Interviewer: The binder covers a face of the target made of strands and their flanking loops. The target is a DUF4279 domain-containing protein from Alteromonadales: MIEEISVSVNFCGNKFSPHKAEEVTGLALSNKIEFGDIALSGKYKGKPVPYGSGTLKVPQEINMHERILWLTNALSDKVNTLRKLGADEPHIYIGYFYKEQCNLTLTKREIAAIAKLDLEFCFSCYDISDGE

The starting design is a 93-residue minibinder: GESEETLEVNGLKVEVEVLTEEPDEPSFEYTLYVYDPAGGLFLVIEVSRPDDDDDEAEIKVIYSNVPERYAELLARKILSELVRQGVLPPEVL

Structure prediction before any mutation:
Amino acid sequence: MIEEISVSVNFCGNKFSPHKAEEVTGLALSNKIEFGDIALSGKYKGKPVPYGSGTLKVPQEINMHERILWLTNALSDKVNTLRKLGADEPHIYIGYFYKEQCNLTLTKREIAAIAKLDLEFCFSCYDISDGE
Amino acid sequence: GESEETLEVNGLKVEVEVLTEEPDEPSFEYTLYVYDPAGGLFLVIEVSRPDDDDDEAEIKVIYSNVPERYAELLARKILSELVRQGVLPPEVL
Repeated sequence: MIEEISVSVNFCGNKFSPHKAEEVTGLALSNKIEFGDIALSGKYKGKPVPYGSGTLKVPQEINMHERILWLTNALSDKVNTLRKLGADEPHIYIGYFYKEQCNLTLTKREIAAIAKLDLEFCFSCYDISDGE
Repeated sequence: GESEETLEVNGLKVEVEVLTEEPDEPSFEYTLYVYDPAGGLFLVIEVSRPDDDDDEAEIKVIYSNVPERYAELLARKILSELVRQGVLPPEVL
């Protein structure tokens, strides 16, 4: 049984600025990194990061069955602008959180809306069953 | 290749920051940066144990792009897999 659905897109690129993307598109991005920020971990730890990134996350107050269409509507006619701002190969990410069995259904409307964005589509299923 | 520097846990990219490891002490402090398959930040997990090795490790989720009610469960699954892979000591659990 699907208990929760998380929907987001990460925008990232060597020339991408998440603050500029917010100003141009009106989108609210989270986890913003600007080029030159000092990295906290990984390959660039203690060094300027050579990219920018930011995430569009569907707000949790949106009903979980409406989140895919919320995202596709929010990004409608903005994806090309984000690519021109330096977002490199963005992917739609969907996390399904389930107990027992993960049964997924995408409606025809959702499939068509996702396809119209011309973005790669990725999803993961997370088992949240205790002791299953 | 870029994949040589990336840890994977159940399809998630993980970067481990070692803040403290003492050769003669059982203490440690790690920060884990966990990314979803699309490259978005998924979780940030701090794991620490003070100098007293009788104390249990403290696990804190300091950032979550998942529903808050699942964040600790997922953090513990990630830590358990990193222990299984030999990346982190079993004392983090």

What lies on that face?

Designer: The target's aromatic Tyr93, Phe97 and Tyr126, with polar and charged residues around them. Every structure and binding verdict here comes from computation rather than experiment.

Interviewer: Is changing the binder's Ala38 to Leu bad news for binding?

Designer: No, it's predicted to be good news. In this loop, alanine only grazes the target, whereas leucine rests against its His91, Glu120, Phe121 and Cys122, probably filling spare room. This candidate becomes the working design.

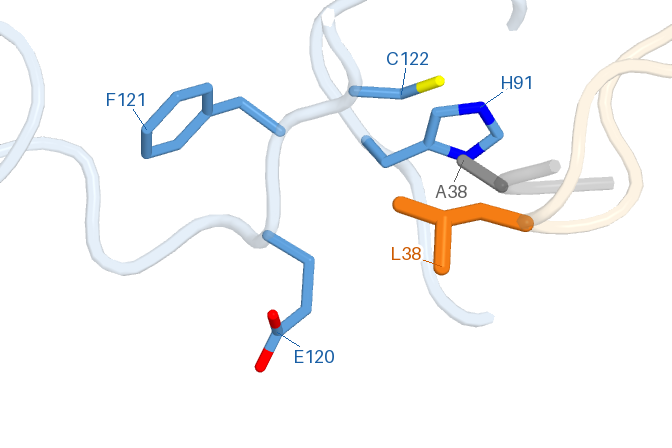
Ala38 to Leu near the target's His91 and Cys122, with the old side chain gray, the new one orange and target residues blue. These views use one predicted model apiece and draw its polar contacts as dashes; only those that persist from model to model count as bonds in the text.

Interviewer: Would Thr31 to Ser hurt how this binder sticks?

Designer: No, likely no real effect. Threonine makes no lasting target contact from this strand, and the smaller serine just meets the target's Gly42. Threonine stays.

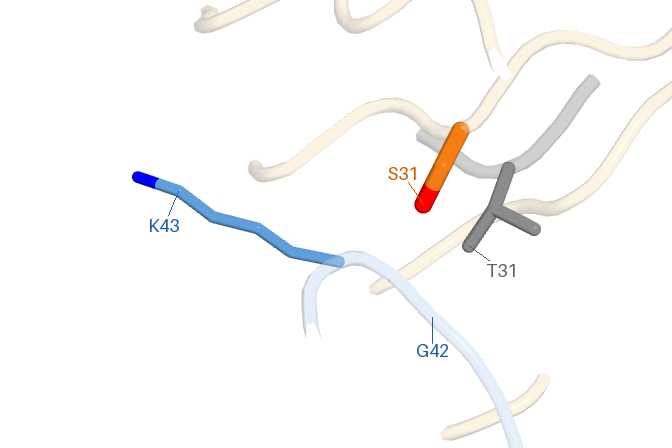
Thr31 to Ser, with the target's Gly42 and Lys43.

Interviewer: Rate Leu19 to Tyr.

Designer: Neutral, most likely. Unlike leucine, tyrosine reaches from this strand to the target's Gly42 and hydrogen-bonds to its backbone. That loop contact apparently adds little, and the mutation is set aside.

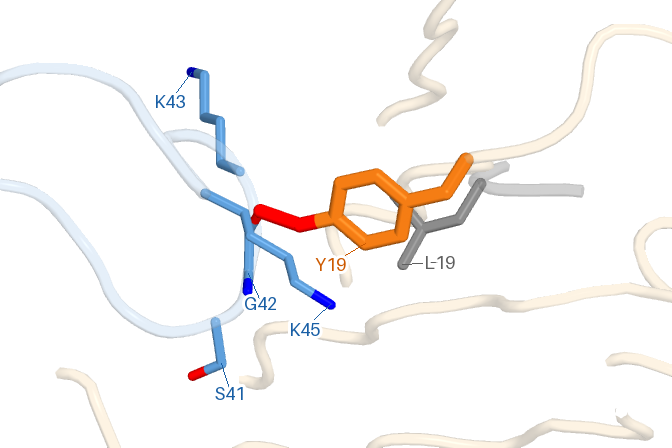
Leu19 to Tyr, with the target's loop from Ser41 to Lys45.

Interviewer: Is Glu4 to Ala bad news?

Designer: Neither good nor bad, by prediction. The binder's first strand loses its contact with the target's Lys43, which seems dispensable. The working design is unchanged.

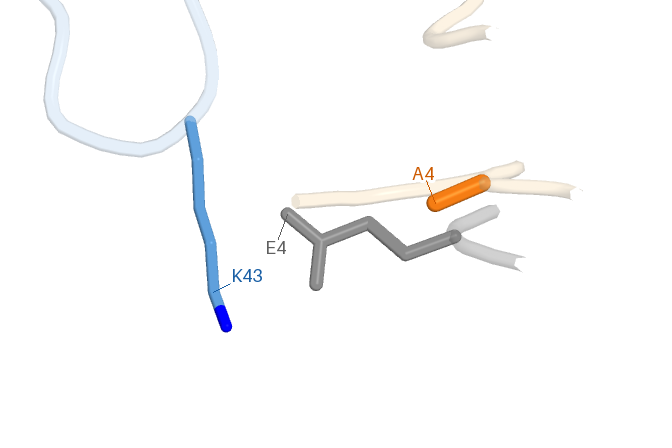
Glu4 to Ala, with the target's Lys43.

Interviewer: Would Tyr33 to Phe plus Tyr70 to Glu hurt?

Designer: No real effect is expected. Without its hydroxyl, strand residue 33 loses hydrogen bonds to the backbone of the target's Ser41 and Gly42. In the helix, Glu70 still touches the target's Phe97 but leaves Ile128 and puts negative charge beside its Glu4. The contacts don't explain why this is tolerated. Neither mutation is kept.

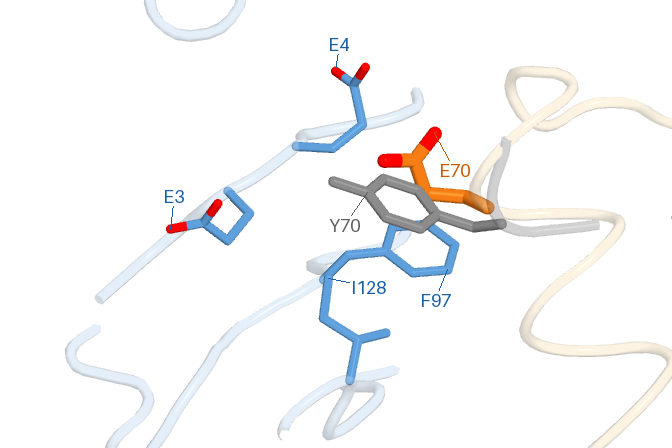
Tyr70 to Glu, with the target's Glu4, Phe97 and Ile128.

Interviewer: Rate Leu19 to Tyr together with Val66 to Phe.

Designer: Beneficial, most likely, and both are kept. In the loop before the helix, valine touches the target's Tyr93 and Phe97; phenylalanine adds Ser6, Gly95 and Tyr126. Glycine's lack of a side chain plausibly leaves room for a ring among those aromatics. Tyr19 only brushes the target and was neutral alone, so Phe66 probably supplies the gain.

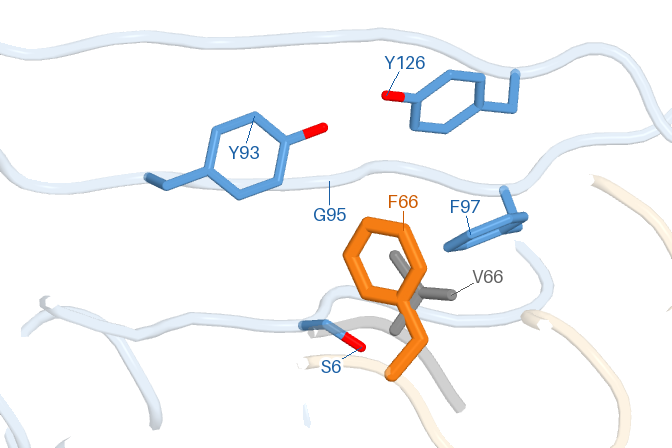
Val66 to Phe, with the target's Tyr93, Gly95, Phe97 and Tyr126.

Interviewer: Is Gly40 to Ser bad news?

Designer: No, the prediction is good news. Glycine hardly reaches the target's His91, while serine hydrogen-bonds to its Asn10. A small hydroxyl seems to suit this loop's polar neighbour, and Ser40 joins the working design.

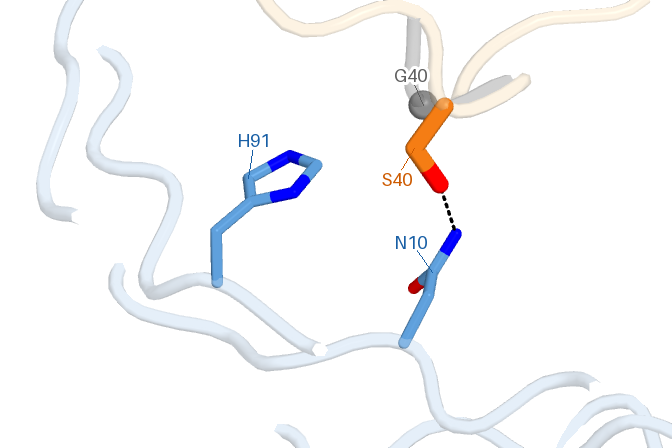
Gly40 to Ser, with the target's Asn10 and His91.

Interviewer: Would Glu29 to Gly, Leu38 to Ala and Leu74 to Arg hurt?

Designer: Yes, they're predicted to hurt badly, and no reliable bound arrangement emerges. Beforehand, Leu38 lies against the target's His91 and Cys122, helix residue Leu74 against its Tyr126, and Glu29 has no stable partner. Losing hydrophobic packing could be responsible, as could glycine loosening a strand. All three are dropped.

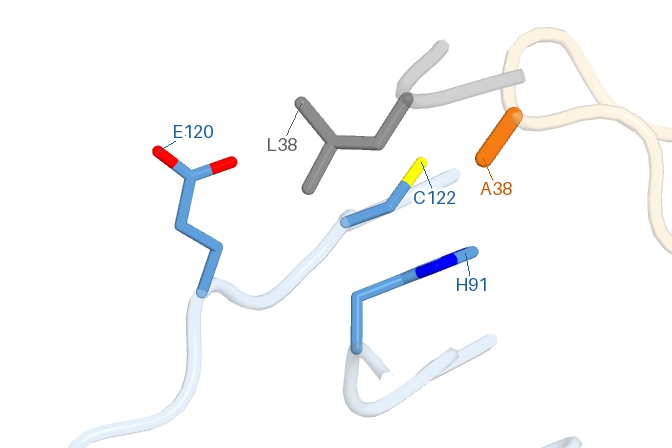
Leu38 to Ala, with the target's His91, Glu120 and Cys122.

Interviewer: Rate Asp36 to Glu.

Designer: Harmful, most likely. Both acids hydrogen-bond to the target's His91 and lean on its Tyr93, so the contacts leave this unexplained. Perhaps the longer chain fits the loop less comfortably. Aspartate stays.

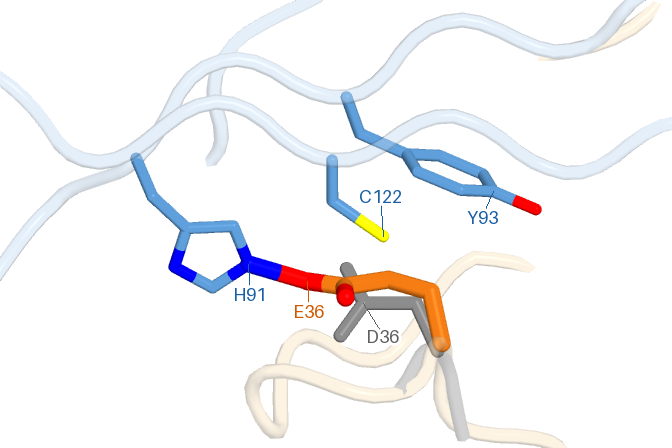
Asp36 to Glu, with the target's His91 and Tyr93.

Interviewer: Are Asp36 to Arg, Phe66 to Ala and Pro67 to Ala bad news?

Designer: Yes, very bad news in the prediction. Arginine loses the hydrogen bond to the target's His91, Ala66 retains only its Phe97, and Ala67 lets go of its Gln60. The binder also shifts position. With both loops altered, no single mutation can be blamed, and none is kept.

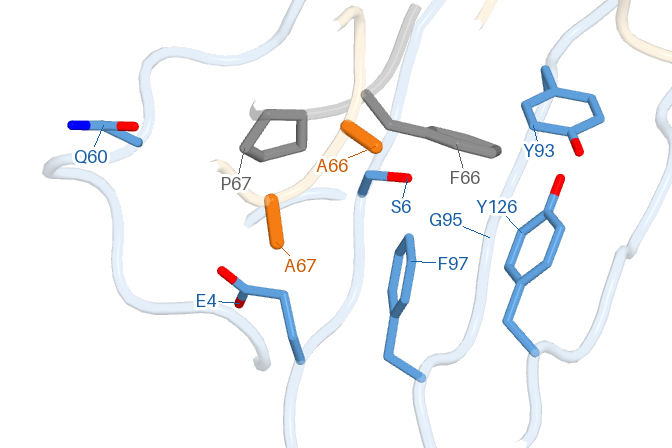
Phe66 to Ala and Pro67 to Ala, with the target's Gln60, Tyr93, Phe97 and Tyr126.

Interviewer: Would Tyr63 to Phe with Phe66 to Val hurt?

Designer: Yes, severely, as modelled. Strand residue 63 loses its hydrogen bond to the target's Thr55, and valine cannot reach its Ser6, Gly95 or Tyr126. Given the earlier gain with Phe66, I suspect the missing ring, though this pair doesn't isolate it. The working design stands.

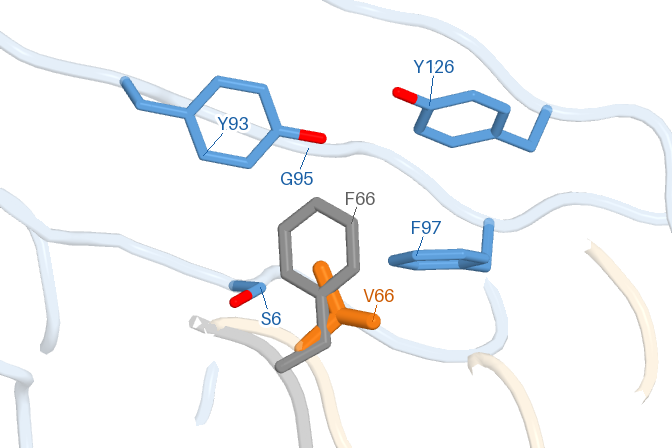
Phe66 to Val, with the target's Ser6, Gly95 and Tyr126.

Interviewer: Rate Glu29 to Phe, Ser40 to Gly and Phe42 to Tyr.

Designer: Very harmful, most likely. Strand residue 29 stays out of contact, while Tyr42 trades packing on the target's Tyr93 for a hydrogen bond to its Tyr126. The binder's residues 40, 41 and 65 all lose hydrogen bonds to the target's Asn10. Serine helped alone, so its removal probably contributes. This candidate is discarded.

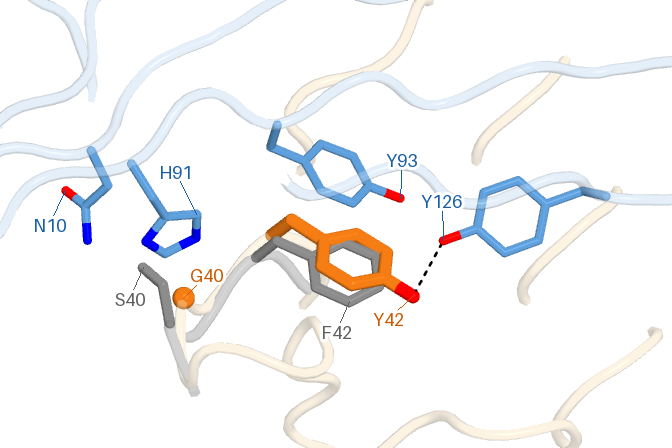
Phe42 to Tyr and Ser40 to Gly, with the target's Asn10, Tyr93 and Tyr126.

Interviewer: Are the binder's Asn10 to Ala, Leu12 to Glu and Thr31 to Ser bad news?

Designer: No, they're predicted to be very good news, and all carry forward. Loop residue 10, previously unengaged, now lies against the target's Tyr126 and Asp127, bonding backbone to backbone with the latter. Strand residue 12 extends from the target's Tyr126 to Ser124 and Cys125, hydrogen-bonding to the cysteine's backbone. Ser31 skims the target and was neutral earlier, so the other two probably matter more, by securing this target strand.

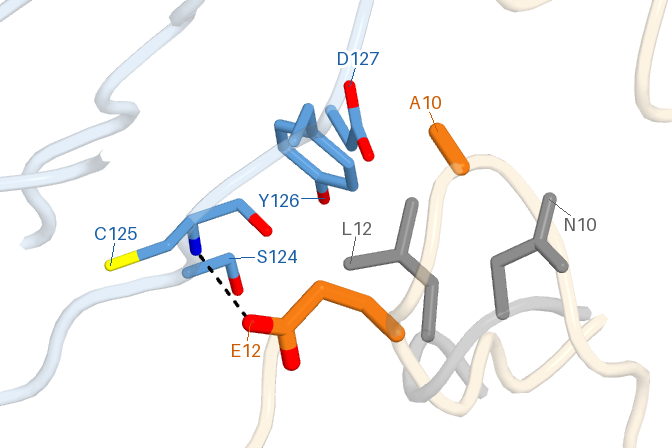
Leu12 to Glu and Asn10 to Ala, with the target's Ser124 through Asp127.

Interviewer: Would Ala10 to Tyr, Leu74 to Lys and Lys77 to Arg hurt?

Designer: Yes, a large loss is predicted. Tyr10 loses alanine's contacts, perhaps through bulk, and Glu12 leaves the target's Cys125. In the helix, Lys74 gives up the target's Phe97, and Arg77 swaps a salt bridge with its Asp130 for a hydrogen bond to the Asp127 backbone. The causes can't be separated, and nothing is kept.

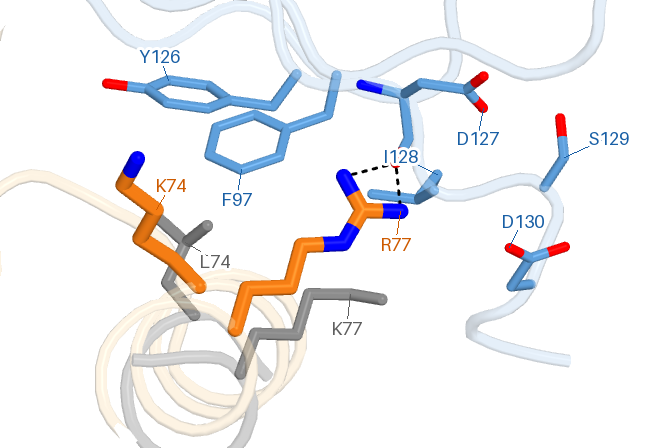
Leu74 to Lys and Lys77 to Arg, with the target's Phe97, Asp127 and Asp130.

Interviewer: Rate Leu38 to Pro with Phe66 to Val.

Designer: Strongly harmful, most likely. Proline loses leucine's hold on the target's His91 and Cys122, and the binder's Asp36 also leaves His91. Valine gives up the target's Tyr93, Gly95 and Tyr126. Two hydrophobic anchors appear to weaken together, so the working design stays.

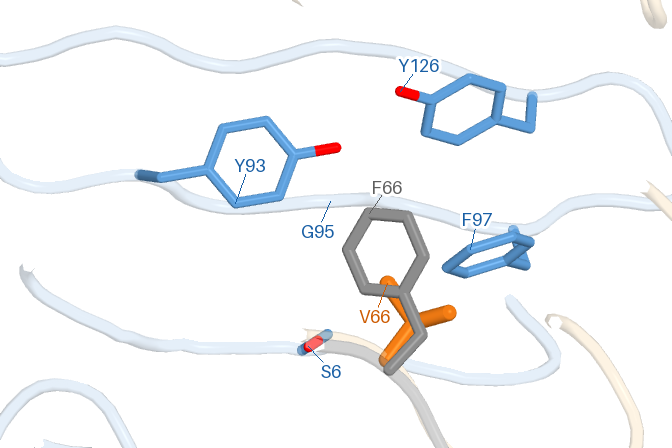
Phe66 to Val, with the target's Tyr93, Gly95 and Tyr126.

Interviewer: Are Phe42 to Ala and Tyr63 to Ser bad news?

Designer: No, good news is predicted, and both are kept. These smaller strand residues still touch the target's Tyr93 and Asn31, respectively. The hydrogen bond to its Thr55 goes, so that seems inessential, while the binder's Ser64 gains a backbone bond to Asn31. Less bulk may let the backbone settle closer.

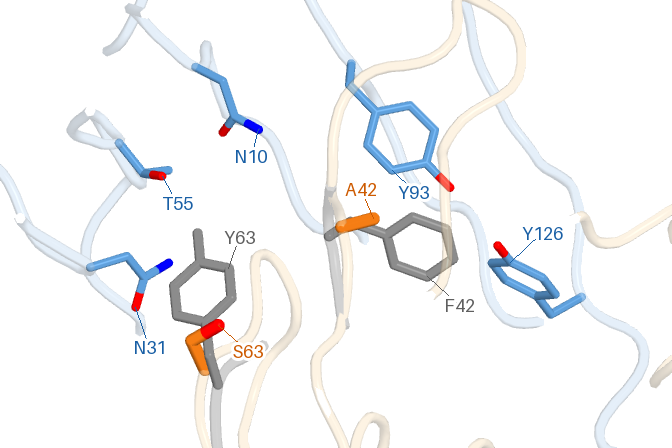
Tyr63 to Ser and Phe42 to Ala, with the target's Asn31, Thr55 and Tyr93.

Interviewer: Which design comes out best?

Designer: That last candidate, predicted to bind far better than the start, with a confidently modelled interface: GESEETLEVAGEKVEVEVYTEEPDEPSFEYSLYVYDPLGSLALVIEVSRPDDDDDEAEIKVISSNFPERYAELLARKILSELVRQGVLPPEVL

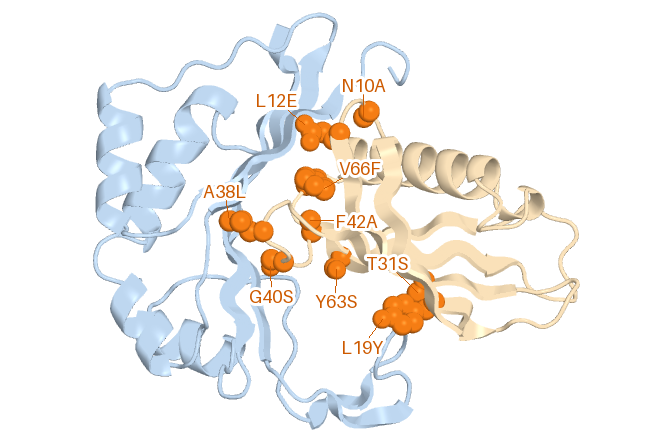
The final complex, with the target pale blue, the binder pale orange and side chains that differ from the start as orange spheres.

Interviewer: What does this target want from a binder?

Designer: The predictions favor hydrophobic anchors: Phe66 among the target's Tyr93, Phe97 and Tyr126, and Leu38 against its His91 and Cys122. Around them, they favor short hydrogen-bonding side chains, Asp36 for the target's His91 and Ser40 for its Asn10. Ala10 with Glu12 suits the target's backbone from Cys125 to Asp127, and small residues at 42 and 63 do well as a pair.

They argue against lengthening Asp36 and, on evidence from combined mutations, against shrinking either anchor, removing Ser40's hydroxyl, enlarging Ala10 or putting positive charge at Leu74.